# Side-chain swaps in a minibinder against a Catenulispora isomerase

The target is an isomerase from Catenulispora.

Target sequence: MTYYADLTPYEFLPDTVPDGTELLNVGWLELGQEFPTGPTDPEFLTNLITLAADHVTAVTRGFHTCRLPHRFEDNFQFGAVYGSRLLFLGHAEIRVTAADGRCLAAPTLVVHYVRDHAYLPPDPFLEAVRAMRVAGR

Starting minibinder sequence: NQYDLLYRVLKYGDYTENEYDYYRRRFRYLRRRMPELYRMQIRQVAEEFGESYEEIKRLVEKAFVQ

Backbone model:
């Protein structure tokens, strides 16, 4: 798993960054690195899952998996329900445009982090996802 | 398409160590903790690729659960 602090310059797959785009990290968590926790509203999670289903980018064959502590065997990091679909997580990114015009990239595993680890993403990401402002046009 | 990849892996057995670990953990977790989703996943692969539910179930169990 690759760790990047929130709102730092994106580095994971530089060839996937469109020319002229300022792209920042969101949700690149790792064991032993602190992250904010707190509640998120159901609309945010619903929108996040919609983005993971229909608006992903930087798709890879391999999967990132969560190494954070899990209680019991009830940790479901491998997917999310979206209507009649069971999504995969860990093989792609969600990229959204913040209100200030900067783009934010999160691994799709961020759905698991929010849902199951109470990860509280930074405000620009919360707002961009609530607005469904998909990057990359 | 991750469903395409999963089907090819199930049918032809061609996966990397990372893919095997991911799919194995996913299906074992689903079978144990979310059996309705386990069945839904098998049904969707079967419907998408024109296979019977029982055949996909057999392949999954052979490859990842047993």
């Amino acid at each position: 798993m690759t760790y990047y602090a929130d709102l730092t310059p994106y580095e994971f797959l530089p060839d996937t960054v469109p020319d002229g785009t300022e792209l920042l990290n969101v949700g690149w968590l790792e064991l032993g690195q602190e992250f904010p926790t707190g509640p998120t509203d159901p609309e945010f999670l619903t929108n996040l899952i919609t983005l993971a289903a229909d608006h992903v980018t930087a798709v890879t064959r391999g999967f990132h998996t969560c190494r954070l502590p899990h209680r019991f065997e009830d940790n479901f990091q491998f997917g999310a329900v979206y209507g009649s679909r069971l999504l995969f997580l860990g093989h792609a990114e969600i990229r959204v445009t913040a209100a200030d015009g900067r783009c934010l990239a999160a691994p799709t595993l961020v759905v698991h982090y929010v849902r199951d680890h109470a990860y509280l993403p930074p405000d620009p990401f919360l707002e961009a996802v609530r607005a469904m402002r998909v990057a990359g046009r | 398409n991750q469903y395409d990849l999963l089907y090819r892996v199930l049918k032809y057995g061609d996966y990397t160590e990372n893919e095997y670990d991911y799919y194995r953990r996913r299906f074992r977790y689903l079978r144990r903790r979310m059996p309705e989703l386990y069945r839904m996943q098998i049904r969707q692969v079967a419907e998408e690729f024109g296979e019977s539910y029982e055949e996909i179930k057999r392949l999954v169990e052979k490859a990842f659960v047993q």

All structures and binding outcomes described here are computed predictions, not measurements.

## Leu37→Thr

Leu37, in the binder's third helix, rests against target Val81 and Leu86, and the first mutant replaces it with a smaller, more polar threonine. Predicted binding is essentially unchanged, so the starting design remains the incumbent, or best design so far. Thr37 still reaches Leu86 but not Val81, and binder Gln41 slips off Leu86. The Val81 contact appears dispensable.

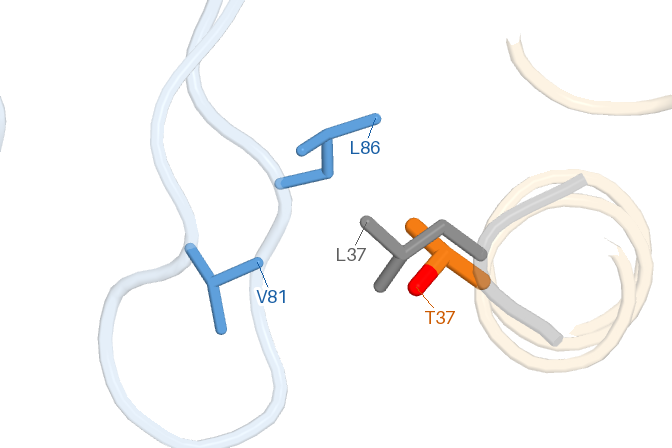
Leu37→Thr beside target Val81 and Leu86, with the old side chain in gray, the new one in orange and target residues in blue. These views use one predicted model apiece and draw its polar contacts as dashes; the text goes by what most predictions agree on, which may be fewer bonds.

## Tyr22→Leu

Tyr22, in the binder's second helix, lies among target Phe63, Phe78 and Phe88 and hydrogen bonds to the backbone of Phe78 and Leu89. With leucine in its place, predicted affinity falls sharply. The mutant cannot be placed reliably on the target, so its contacts are unknown. Leucine has neither an aromatic ring nor a hydroxyl, which suggests that hydrophobicity alone is insufficient here.

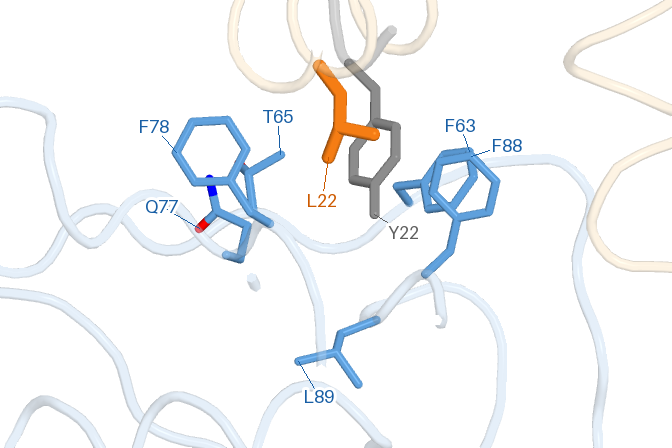
Tyr22→Leu, with target residues including Phe63, Phe78, Phe88 and Leu89.

## Arg26→Val

One turn along, binder Arg26 is swapped for valine. The arginine stretches across target Phe78, Leu86 and Phe88 and hydrogen bonds to the backbone of Phe78, Leu86 and Leu87. This mutant comes out behind in the prediction. Val26 touches only Phe78, probably being too short to span the site, and new hydrogen bonds from binder Gln2 to the target backbone apparently do not compensate.

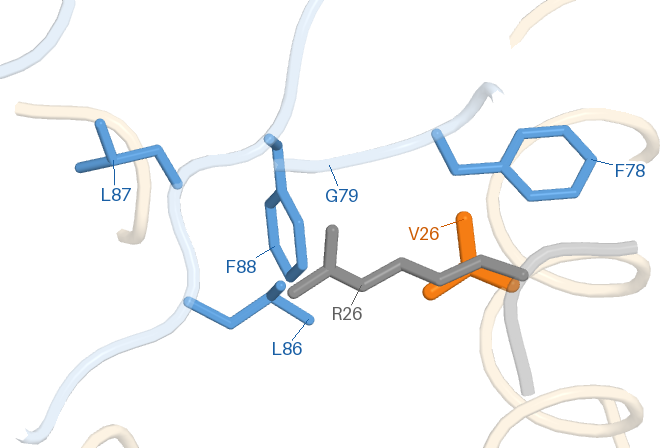
Arg26→Val near target Phe78, Gly79, Leu86, Leu87 and Phe88.

## Tyr22→Arg

Arginine, long and able to donate hydrogen bonds, replaces binder Tyr22, which contacts both the target's phenylalanine cluster and its backbone. The swap is expected to hurt, though less than leucine. Arg22 lies along target Phe63 and Phe78 but loses Phe88 and the backbone bonds. A flexible, charged chain seems only a partial substitute for a rigid ring that holds a hydroxyl in position.

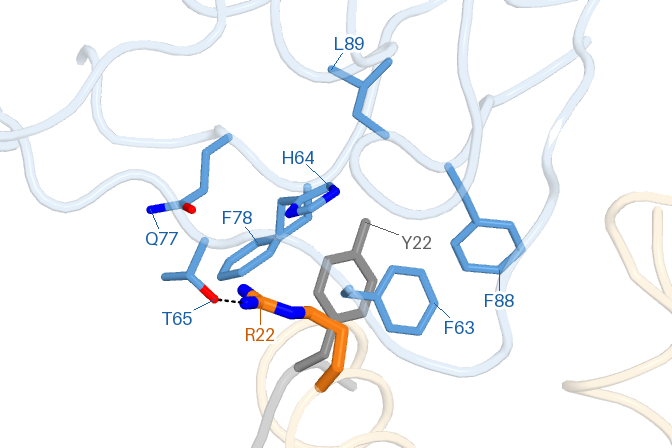
Tyr22→Arg among target residues including Phe63, Phe78, Phe88 and Leu89.

## Arg32→Lys

Arg32, late in the binder's second helix, forms a salt bridge with target Glu73, and a swap to lysine preserves its charge. The prediction puts the mutant about level with the incumbent, which is retained. Lys32 has no lasting target contact, while binder Arg33 gains a salt bridge to target Asp74. The original bridge may be either unimportant or easily replaced.

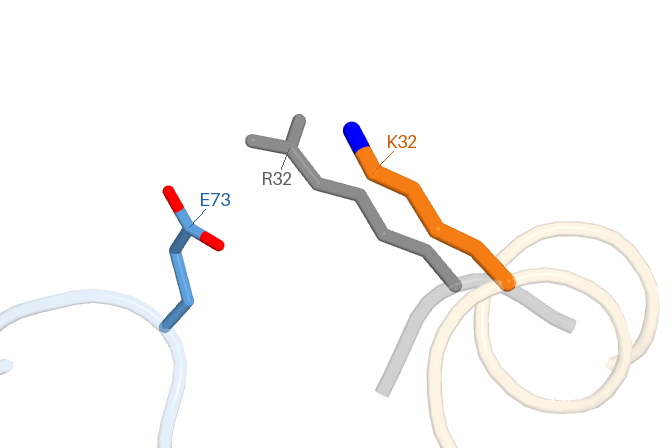
Arg32→Lys and target Glu73.

## Arg26→Lys

The same conservative swap is made at binder Arg26, which links target Phe78 to the strand running from Leu86 to Phe88. Predicted binding is reduced. Lys26 keeps the contact and backbone bond with Phe78 but lets go of that strand. Positive charge is evidently not enough, and the breadth of arginine's flat guanidinium group may matter more.

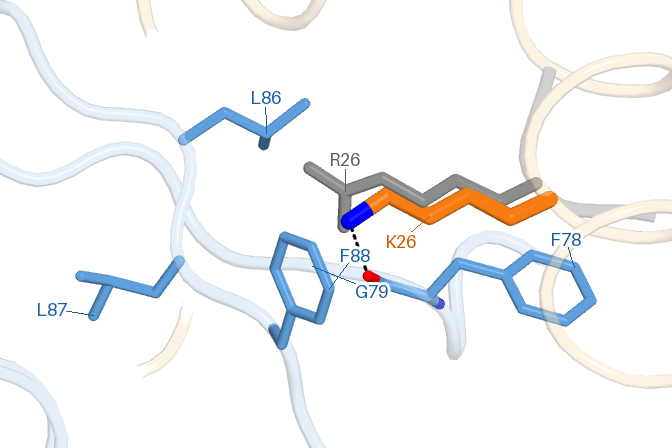
Arg26→Lys with target Phe78, Gly79 and Leu86 through Phe88.

## Gln41→Arg

Gln41, in the binder's third helix, leans on target Leu86 and here becomes arginine. The mutant comes out far behind in the prediction. No dependable arrangement of the complex emerges, so contacts cannot explain the result. One possibility is that a long, charged side chain is poorly accommodated beside target Arg85 and the nonpolar Leu86.

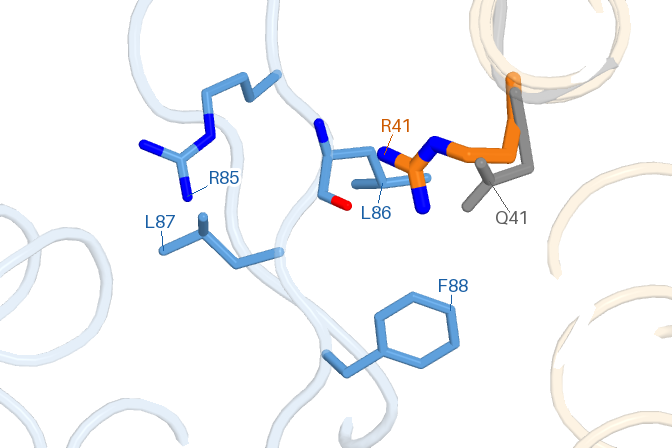
Gln41→Arg laid onto the earlier design's pose, with target Arg85, Leu86, Leu87 and Phe88.

## Arg26→Ser

A small, polar serine replaces binder Arg26, whose side chain covers target Phe78, Leu86 and Phe88 and bonds to the nearby backbone. Predicted affinity falls, leaving the starting design as incumbent. Like valine, Ser26 reaches only Phe78, and binder Tyr3 also loses touch with Phe88. Valine, lysine and serine differ chemically, so their shared failure to reach the Leu86 strand is the likely explanation.

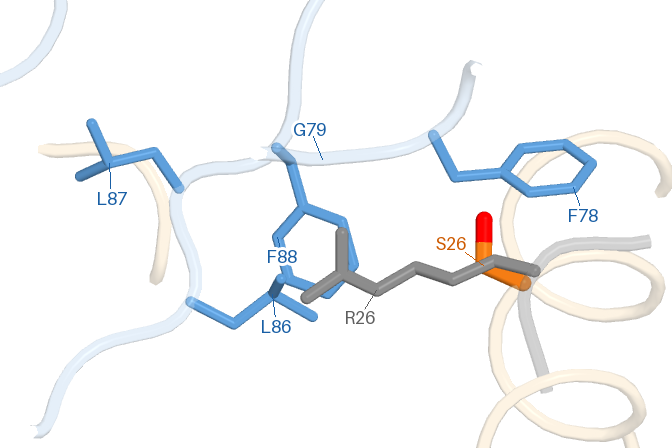
Arg26→Ser alongside target Phe78, Gly79, Leu86, Leu87 and Phe88.

## Leu6→Phe, Arg26→Phe and Leu37→Ala

This mutant alters every binder helix. Leu6, which touches target Phe88, and Arg26, which spans from target Phe78 to the Leu86 strand, both become phenylalanine. Leu37, next to target Val81 and Leu86, becomes alanine. Predicted binding is improved, and all three swaps pass into a new incumbent.

Phe6 stays on Phe88, and Ala37 on Leu86. Phe26 gives up arginine's hydrogen bonds but nestles among target Phe76, Phe78 and Phe88. A broad ring plausibly suits this aromatic surface and spans it as valine, lysine and serine do not, although no single swap can be credited.

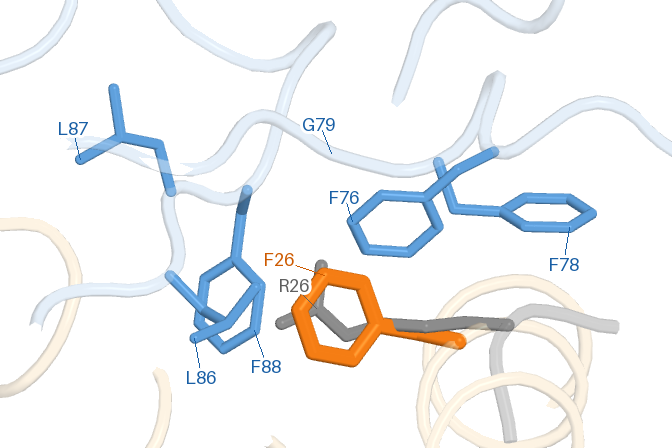
Arg26→Phe with target residues including Phe76, Phe78, Leu86 and Phe88.

## Leu30→Ile

Leu30, in the binder's second helix, sits against target Phe76 and Leu86 and is exchanged for its isomer, isoleucine. Predicted affinity rises, making this mutant the incumbent. Ile30 has the same partners, and binder Phe26 now meets Leu86 as well. Moving the branch point toward the backbone may let these nonpolar side chains fit together more closely.

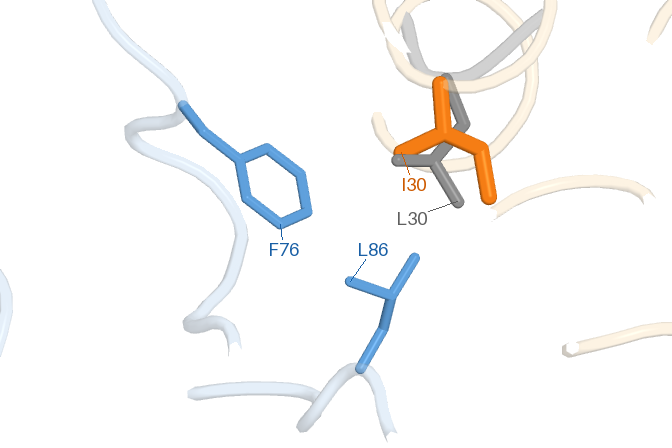
Leu30→Ile next to target Phe76 and Leu86.

## Leu5→Ala, Phe6→Leu and Tyr29→Glu

In the binder's first helix, Leu5, which grazes target Val59, Thr60 and Arg61, becomes alanine, and Phe6, on target Phe88, reverts to leucine. In the second, glutamate replaces Tyr29, which covers target Asn75, Phe76 and Phe78 and bonds to the Asn75 backbone. Together the swaps are expected to hurt, and none is kept.

Ala5 has no stable partner, Leu6 still meets Phe88, and Glu29 retains Asn75 and Phe78 but loses Phe76 and the hydrogen bond. Binder Phe27 also leaves Phe88. A carboxylate may be ill suited to this aromatic patch, but the other swaps could contribute.

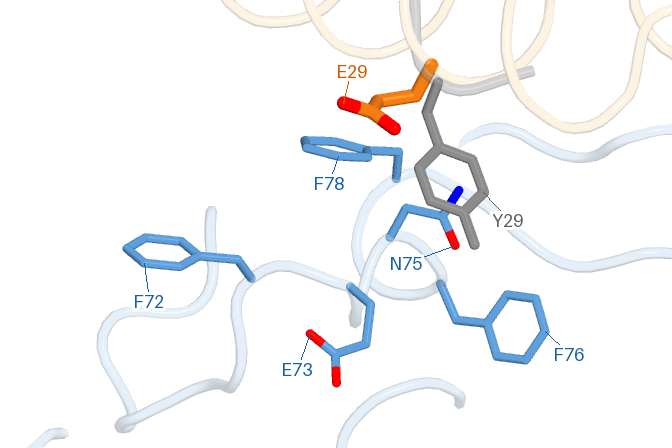
Tyr29→Glu near target Phe72, Glu73, Asn75, Phe76 and Phe78.

## Tyr29→Ser

Binder Tyr29 alone now changes to serine, keeping a hydroxyl but removing the ring that lies over target Asn75, Phe76 and Phe78. In the prediction, the mutant comes out behind. Ser29 hydrogen bonds to target Asp74 and the Phe76 backbone, while binder Phe26 parts from Phe76. The new polar bonds seem not to repay the lost aromatic packing.

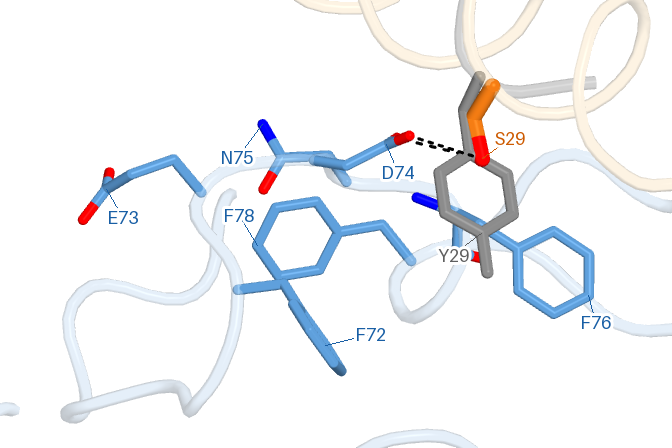
Tyr29→Ser with target residues including Asp74, Asn75, Phe76 and Phe78.

## Asn18→Ser

Asn18, early in the binder's second helix, hydrogen bonds to the backbone of target Phe63. Swapping it for serine leaves predicted binding about the same, and the incumbent keeps asparagine. Ser18 also bonds to that backbone, suggesting that either small polar residue can serve. Binder Arg8 moves near the like-charged target Arg61 without an evident net cost.

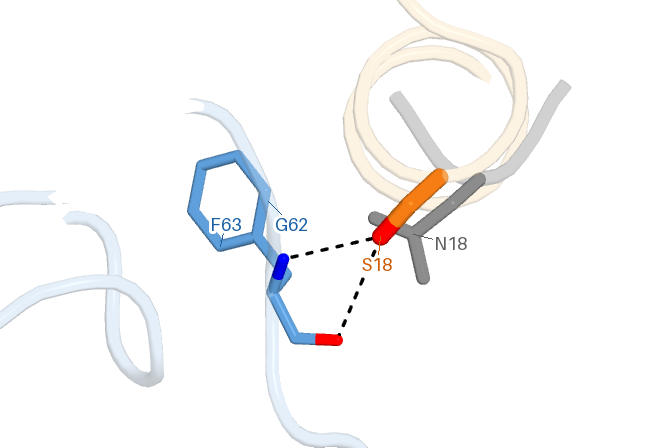
Asn18→Ser beside target Gly62 and Phe63.

## Phe27→Leu, Met40→Leu and Gln44→Val

Binder Phe27, in the second helix, touches target Phe88, and Met40, in the third, touches target Ser84; both become leucine. Valine replaces binder Gln44, which bonds to the Ser84 backbone and rests on target Arg85. Predicted affinity falls steeply, and the incumbent stands.

Leu40 preserves the Ser84 contact, but neither Leu27 nor Val44 holds on to the target. The missing ring at position 27 and the missing amide at position 44 are both plausible causes, and this mutant cannot separate them.

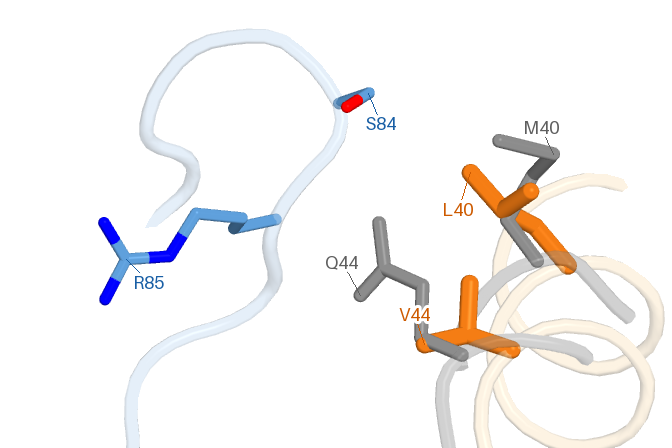
Gln44→Val and Met40→Leu with target Ser84 and Arg85.

## Gln41→Met

In the incumbent, binder Gln41 touches target Leu86 and hydrogen bonds to its backbone. Methionine offers similar length without the amide. This mutant comes out ahead in the prediction and becomes the incumbent. Met41 forgoes the hydrogen bond but contacts both Leu86 and target Phe88, while Asp14, in a binder loop, gains a salt bridge to target Arg61. A preference for a flexible, nonpolar chain would fit both this result and the earlier one with arginine.

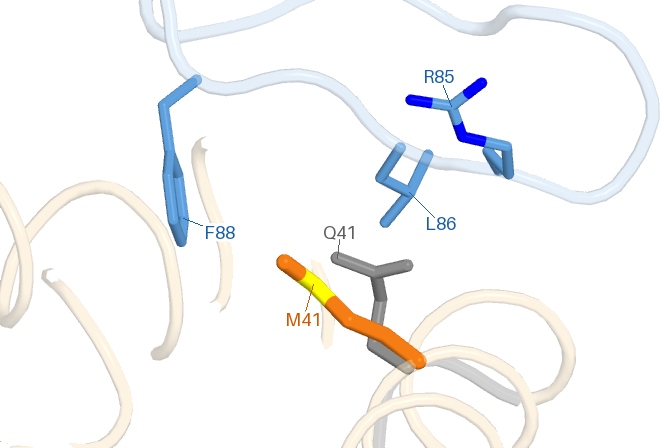
Gln41→Met against target Arg85, Leu86 and Phe88.

## Tyr29→Ser alongside Met41

With Met41 in place, binder Tyr29 rests on target Asn75 and Phe76 without a backbone bond, and it is again swapped for serine. Predicted binding is reduced, so tyrosine stays. Ser29 only brushes Phe76, and binder Phe26 loses target Leu87. Because Tyr29 has no hydrogen bond to lose here, the ring itself is probably what matters.

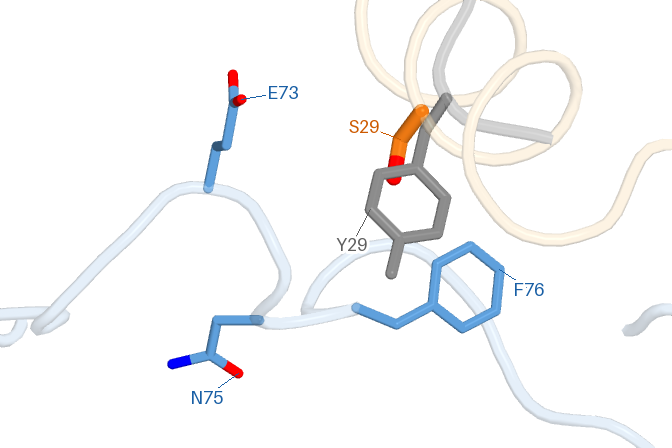
Tyr29→Ser near target Glu73, Asn75 and Phe76.

## The resulting design and the target's preferences

The best design overall carries Leu6→Phe, Arg26→Phe, Leu30→Ile, Leu37→Ala and Gln41→Met, and it comes out far ahead of the starting design in the prediction.

Final minibinder sequence: NQYDLFYRVLKYGDYTENEYDYYRRFFRYIRRRMPEAYRMMIRQVAEEFGESYEEIKRLVEKAFVQ

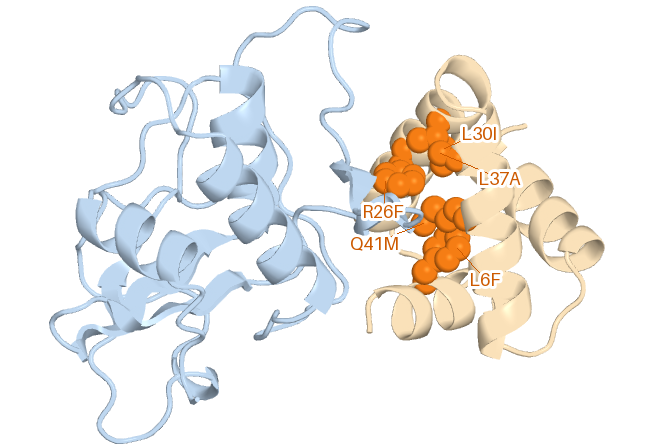
The final complex, with the target in pale blue, the binder in pale orange and side chains that differ from the start as orange spheres.

The predictions favor a binder that covers the target's nonpolar surface of Phe63, Phe76, Phe78, Leu86 and Phe88. The binder's second helix carries most of this interface, with tyrosine at 22 for packing and backbone bonds, a broad side chain at 26, the tyrosine ring at 29 and isoleucine at 30. Methionine at 41 extends the coverage from the third helix. Phenylalanine at 6 and 26 and alanine at 37 are supported only as a set, and binder Phe27, Met40 and Gln44 are safest retained, since changing them together is predicted to be very costly.

Binder positions 18, 32 and 37 appear more tolerant, accepting serine, lysine and smaller residues respectively. The predictions disfavor leucine or arginine at 22, short side chains or lysine at 26, loss of the ring at 29 and arginine at 41. At the center of this site, they generally favor close aromatic and aliphatic packing over added charge or small polar groups.